Interviewer: What surface does this nanobody cover on its target, a DUF3168 domain-containing protein from Burkholderiaceae?

The target sequence is MPSVEGIVHGALKALADGRVYPDLAKTRAAVPYIVYQAVGGIDETTLSGADQLQNTRMQITVWAADRATASSLMQQIRNAMTAEPVRAVPIGAPVSEYEDDTKLYGSRLDFSVWWRP

The starting nanobody is QWQLVESGGGLVQAGGSLRLSCTASGFTFPPYMEGWYRQTAGNEREWVAFILSNGRLFYADSVKGRFTISRDNAKNTVYLQMNSLKPEDTAVYYCATAVEINGRLKVYWGQGTPVTVSS

Co-folded model of the target and the binder:
Amino acid sequence: MPSVEGIVHGALKALADGRVYPDLAKTRAAVPYIVYQAVGGIDETTLSGADQLQNTRMQITVWAADRATASSLMQQIRNAMTAEPVRAVPIGAPVSEYEDDTKLYGSRLDFSVWWRP
Amino acid sequence: QWQLVESGGGLVQAGGSLRLSCTASGFTFPPYMEGWYRQTAGNEREWVAFILSNGRLFYADSVKGRFTISRDNAKNTVYLQMNSLKPEDTAVYYCATAVEINGRLKVYWGQGTPVTVSS
């Protein structure tokens, strides 16, 4: 049964040696890894109709041991998400993050994903 | 202040054609989505066709093969070419545009243009 999470996972699964996780990485996940999370979308009133078309805002974050790796993997994420079959639209530009507790470099970008159940 | 201005509605015989236009003005950012909705008496508004900023097109199943959405960037205008019209296509047609404002998508609507298809 298709889901937006499944669609996104399928697009990203070849990246980061398959370390692609919904919501949170597993404890002690090896780096680099990718996390994705649905964080909104265009509401149902705008999309009501016979075809059940959905829009989801998908937030995707990469975590890596250095900035260069995080940035490179984010570019690969952008390429994968904007290509077939997903053809999502990026929202804005990547945002850099740093997590002091883990000493990891992050890069985060949201995508507008159009899909059907 | 930006506006959506619709035109092209009217009365047409079944099997006929109409072309709807929607011109945006006062617009400062490219939209994420532009398209058309319709509403019949006593029913909810439903989407008909739209075009995304990346060129991806969507059509409701009831209009596939008969309706074509297109954009003329020079005129900042979106068109809906409606061919092989049927009485069930009778509705008020609304232009809609979705734009990103402060990280949120907001939808703006036209005032609507009535289309009547007689049998």

Designer: It covers a largely hydrophobic patch: the target's Trp114, Ser112 and Arg57 on strands, and loop residues including Ile42, Thr46, Leu53, Arg87, Val89 and Ile91. All structures and binding outcomes here are predicted rather than measured. Numbering is sequential along each chain and follows no antibody scheme.

Interviewer: What is expected from changing the binder's Phe50 to Val and Asn54 to Glu?

Designer: Binding is likely impaired relative to the start. In CDR2, Phe50 lies against the target's Leu53 and Trp114, while Asn54 hydrogen-bonds to the backbone of target Arg87. The mutant cannot be placed reliably. Losing either interaction could be responsible, and neither substitution is kept.

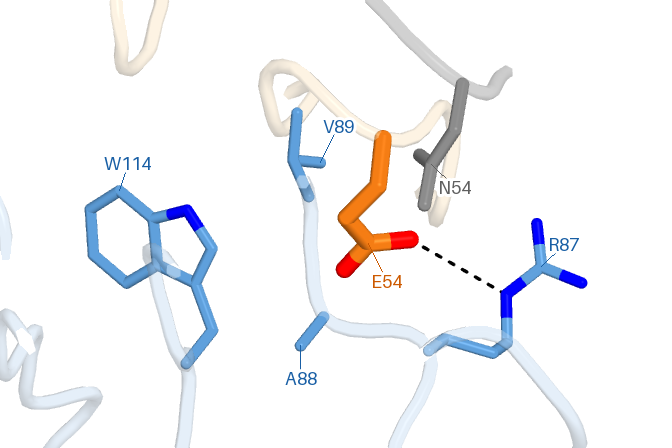
Asn54 to Glu near target Arg87, Val89 and Trp114, with the old side chain gray, the new one orange and target residues blue. These views use one predicted model apiece and draw its polar contacts as dashes; only those that persist from model to model count as bonds in the text.

Interviewer: True or false: Tyr32 to Phe with Ser53 to Ile would cost some binding.

Designer: False; predicted binding improves, making this the best design so far. In CDR1, Phe32 keeps tyrosine's contacts with target Val89 and Ile91 and adds Ser112. The binder's Ile53 rests on Val89, which serine only grazes. Both substitutions remove a hydroxyl beside hydrophobic surface, which may help, though their contributions cannot be separated.

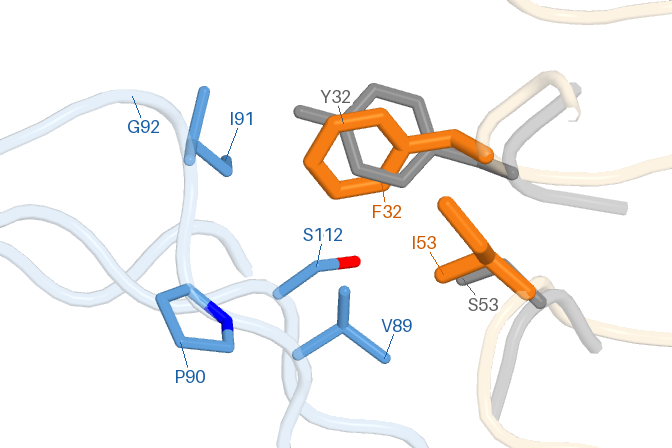
Tyr32 to Phe and Ser53 to Ile near target Val89, Ile91 and Ser112.

Interviewer: True or false: Val107 to Lys changes that design's binding very little.

Designer: False; modelled binding deteriorates, so valine stays. This CDR3 valine has no lasting contact here. Lysine touches and hydrogen-bonds to target Thr46, while binder Asp61 meets target Asp51. Those like charges may offset the new bond.

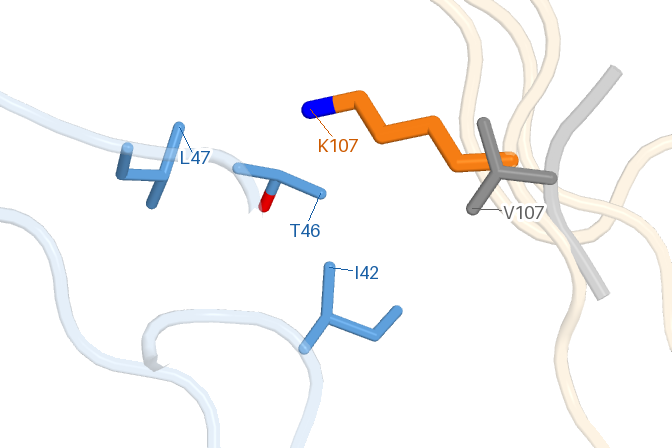
Val107 to Lys near target Ile42, Thr46 and Leu47.

Interviewer: Phe58 to Asn: good idea or bad idea for binding?

Designer: Bad idea; predicted binding drops sharply. The CDR2 ring of Phe58 covers target Leu53 and Trp114, and the mutant has no dependable bound arrangement. A small polar amide probably cannot replace that hydrophobic face.

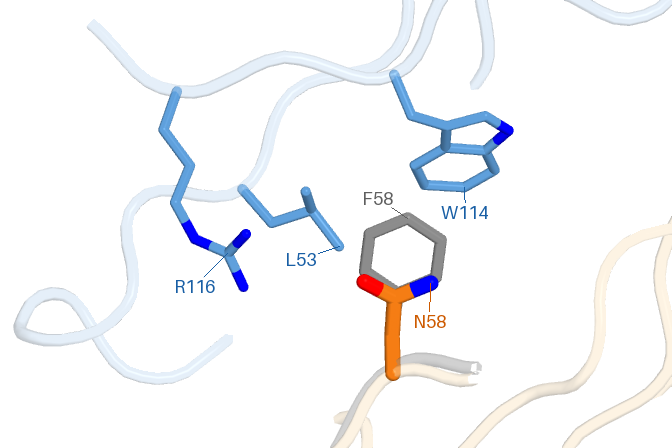
Phe58 to Asn, overlaid on the earlier design's pose, near target Leu53, Trp114 and Arg116.

Interviewer: How should Tyr59 to Phe compare with the best design so far?

Designer: Binding is likely comparable. Either ring at this CDR2 position only brushes target Asp51, so the hydroxyl seems to matter little. Tyr59 stays.

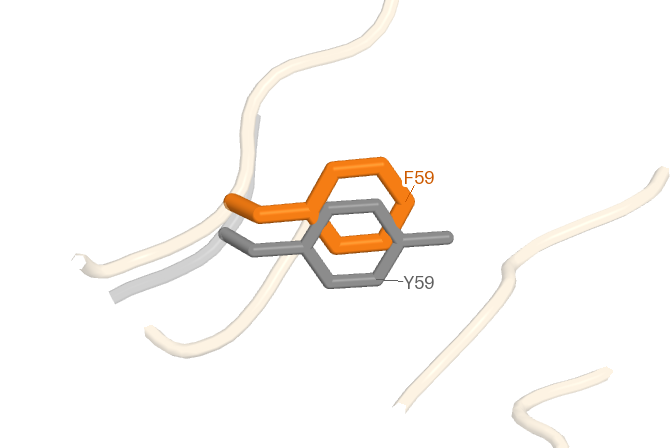
Tyr59 to Phe, with no target residue close enough to draw.

Interviewer: Would Ala98 to Ile cost some binding?

Designer: No, it is predicted to gain binding, and it is carried forward. Alanine makes no consistent contact from this CDR3 position, whereas isoleucine just reaches target Ile42. Extra hydrophobic bulk plausibly suits that neighbor, although so light a touch is an incomplete explanation.

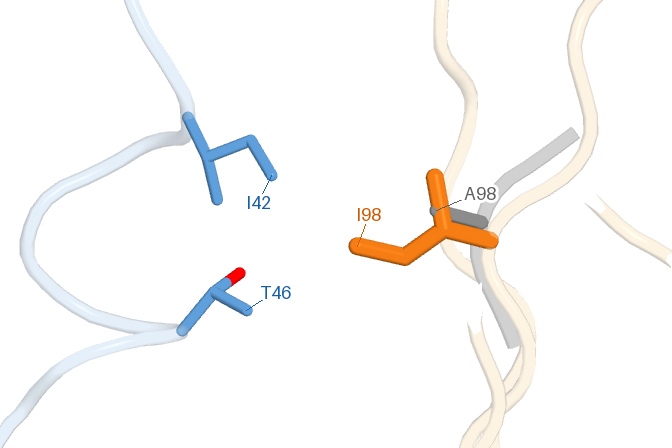
Ala98 to Ile near target Ile42 and Thr46.

Interviewer: True or false: Leu52 to Arg with Phe58 to Ala makes little difference.

Designer: False; computed binding deteriorates greatly. Both original CDR2 residues lean on target Trp114, with Phe58 also meeting target Leu53, and the mutant cannot be positioned with confidence. Adding charge and removing a ring could each disrupt this hydrophobic cluster.

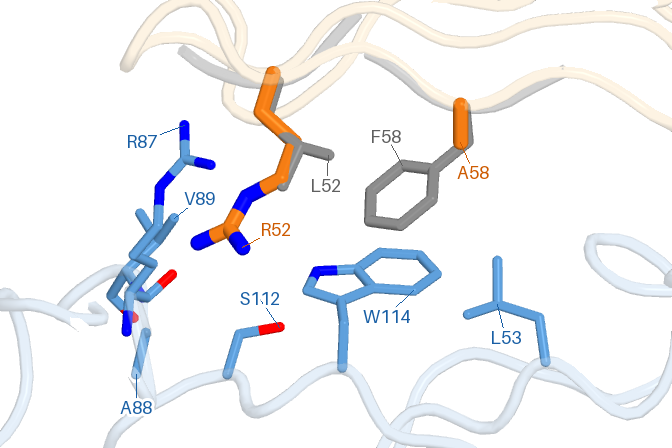
Leu52 to Arg and Phe58 to Ala, overlaid on the earlier design's pose, near target Leu53, Val89 and Trp114.

Interviewer: Val107 to Lys, now alongside Ile98: good idea or bad?

Designer: Good idea; predicted affinity rises, giving a new best design so far. Neither valine nor lysine holds a steady contact, but binder Leu105 now settles against target Ile42. Only position 98 differs from the earlier Lys107 mutant, so the benefit seems indirect and dependent on the surrounding loop.

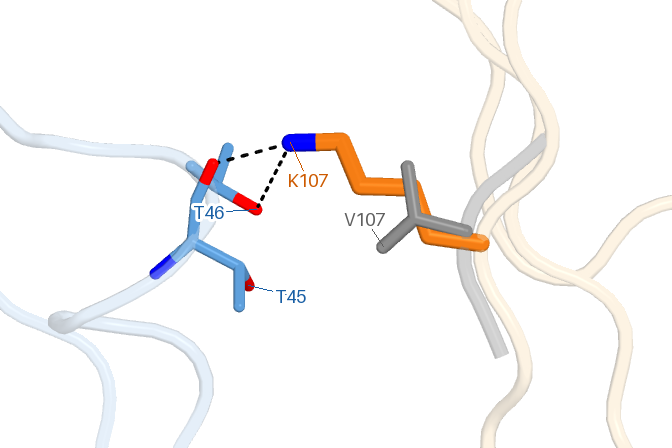
Val107 to Lys near target Thr45 and Thr46.

Interviewer: What is the expected outcome of Leu105 to Trp?

Designer: Binding is likely much impaired. Leucine in CDR3 bridges target Ile42 and Ile91, while tryptophan keeps only Ile42. Binder Phe32 also loses Ile91, and binder Gly103 loses its backbone hydrogen bond to target Arg57. Phe32 picks up target Ile42 and Trp114, and binder Met33 reaches target Leu47, suggesting that the bulky ring shifts the nanobody into a poorer fit.

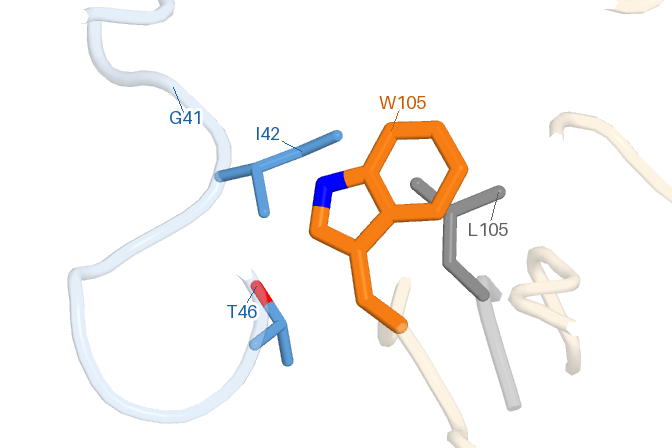
Leu105 to Trp, with the old binder overlaid on the new pose, near target Gly41, Ile42 and Thr46.

Interviewer: True or false: Glu100 to Tyr would cost some binding.

Designer: True, a loss is predicted. This CDR3 glutamate skims target Ile91 and Gly92. Tyrosine sits against Ile91, but binder Leu105 loses its contact there, so the ring may displace a more useful interaction.

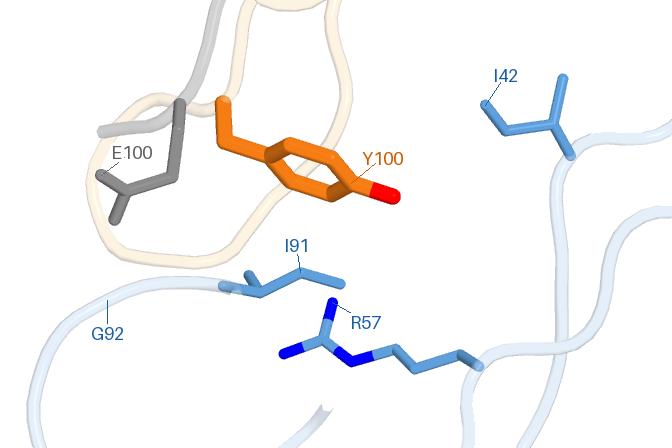
Glu100 to Tyr near target Ile42, Arg57, Ile91 and Gly92.

Interviewer: Does Phe58 to Tyr leave binding about the same?

Designer: No, modelled binding deteriorates severely. Phenylalanine's fit against target Leu53 and Trp114 gives way to an uncertain placement of the whole binder. Only a hydroxyl is added, so this spot apparently tolerates little extra polarity or length.

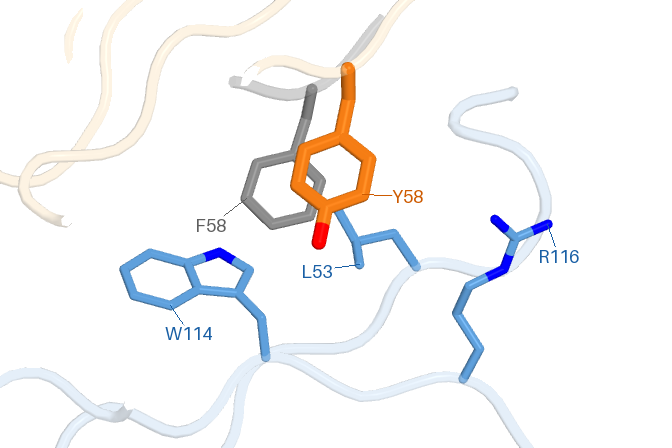
Phe58 to Tyr near target Leu53, Trp114 and Arg116.

Interviewer: Is Arg56 to Tyr a good or bad idea?

Designer: Bad idea; expected binding falls steeply. This CDR2 arginine lies along target Arg87, despite their like charges, and hydrogen-bonds to the backbone of target Val86. Tyrosine still meets Arg87 but bonds to the backbone of target Thr82 instead. Binder Asn54 loses its hold on target Arg87 and Val89, and binder Phe58 loses target Leu53. New contacts from the binder's Trp47 and Leu52 apparently cannot compensate.

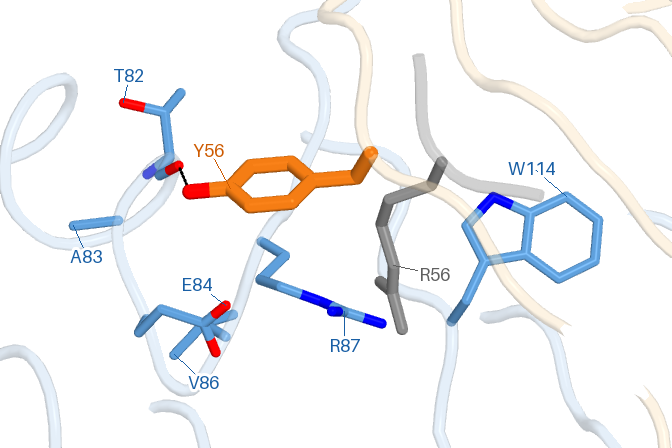
Arg56 to Tyr near target Thr82, Val86 and Arg87.

Interviewer: What is expected of Gly103 to Pro?

Designer: Binding is likely impaired relative to the best design so far. The CDR3 backbone bond to target Arg57 survives, and binder Glu100 gains contact with target Ile91 and a hydrogen bond to the Gly92 backbone. These contacts don't explain the loss, though proline might strain the loop.

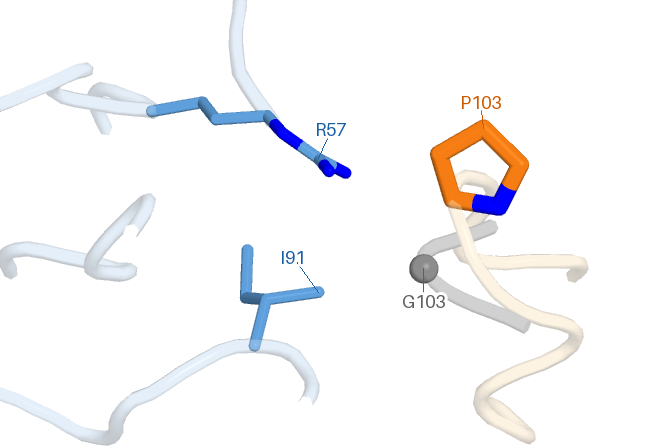
Gly103 to Pro near target Arg57 and Ile91.

Interviewer: True or false: Leu52 to Val with Glu100 to His would sacrifice binding.

Designer: True, and the predicted loss is large. Valine still touches target Trp114, histidine presses closer to target Ile91, and binder Ile53 gains contact with target Val89. However, the binder's Phe32 and Leu105 both lose Ile91. That resembles the Tyr100 mutant, but either substitution could contribute.

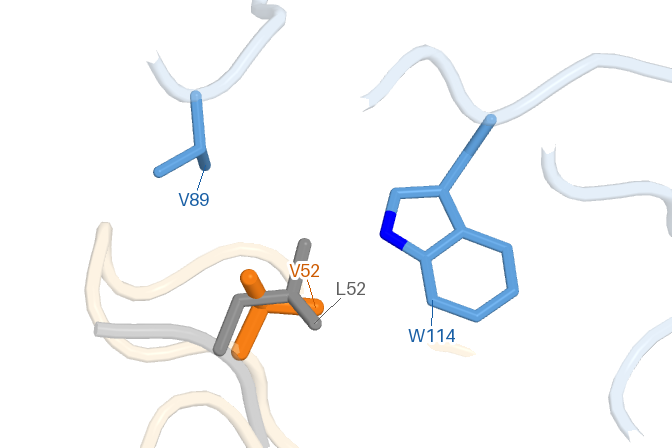
Leu52 to Val near target Val89 and Trp114.

Interviewer: True or false: Leu52 to Gln changes binding very little.

Designer: False; computed binding weakens. Glutamine meets target Val89 instead of Trp114, and binder Asn54 loses its bond to the backbone of target Arg87. A polar side chain seems a poorer partner for the tryptophan ring.

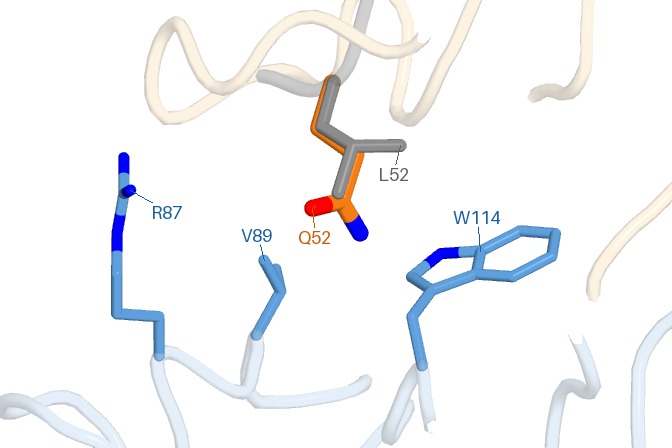
Leu52 to Gln near target Arg87, Val89 and Trp114.

Interviewer: Leu52 to Phe: good idea or bad?

Designer: Bad idea; predicted binding drops heavily. Leucine fits against target Trp114, whereas phenylalanine yields no trustworthy complex. Taken with the other mutants here, this suggests that shape matters as well as hydrophobicity.

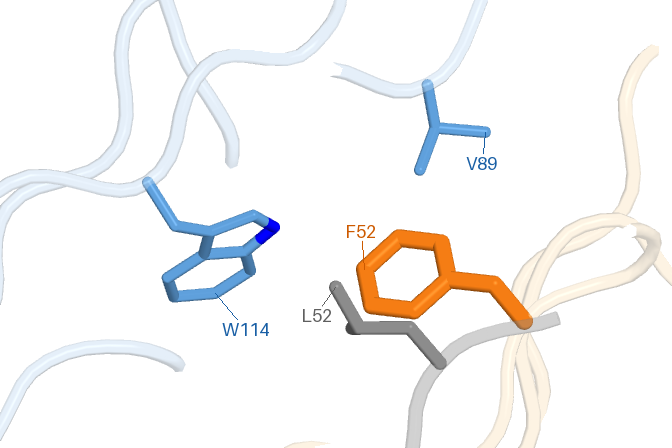
Leu52 to Phe near target Val89 and Trp114.

Interviewer: Which design comes out best overall?

Designer: The one carrying Tyr32 to Phe, Ser53 to Ile, Ala98 to Ile and Val107 to Lys. It is predicted to bind far better than the start, with a confidently modelled interface.

Its sequence is QWQLVESGGGLVQAGGSLRLSCTASGFTFPPFMEGWYRQTAGNEREWVAFILINGRLFYADSVKGRFTISRDNAKNTVYLQMNSLKPEDTAVYYCATIVEINGRLKKYWGQGTPVTVSS

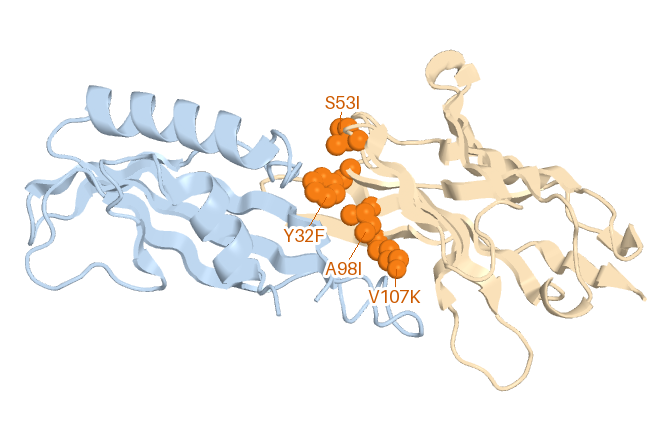
The whole final complex, with the target pale blue, the binder pale orange and side chains that differ from the start as orange spheres.

Interviewer: What does this target want from a binder?

Designer: The predictions favor closely fitted hydrophobic side chains. The binder's Met33, Trp47, Phe50, Leu52 and Phe58 cover the patch around target Leu53 and Trp114. Binder Phe32 covers target Val89 and Ile91, while Ile98 meets target Ile42 and Leu105 spans Ile42 and Ile91. The binder's Ile53 and Lys107 make no firm contact in the final model, and the lysine is favored only with Ile98 present.

They also favor keeping the hydrogen bonds from binder Asn54 and Arg56 to the target backbone at Arg87 and Val86, and a glycine at binder position 103, opposite target Arg57. On the binder, they argue against polar replacements for Phe58, changes of shape or polarity at Leu52, and aromatic rings at 56, 100 or 105, where new contacts come at the expense of existing ones.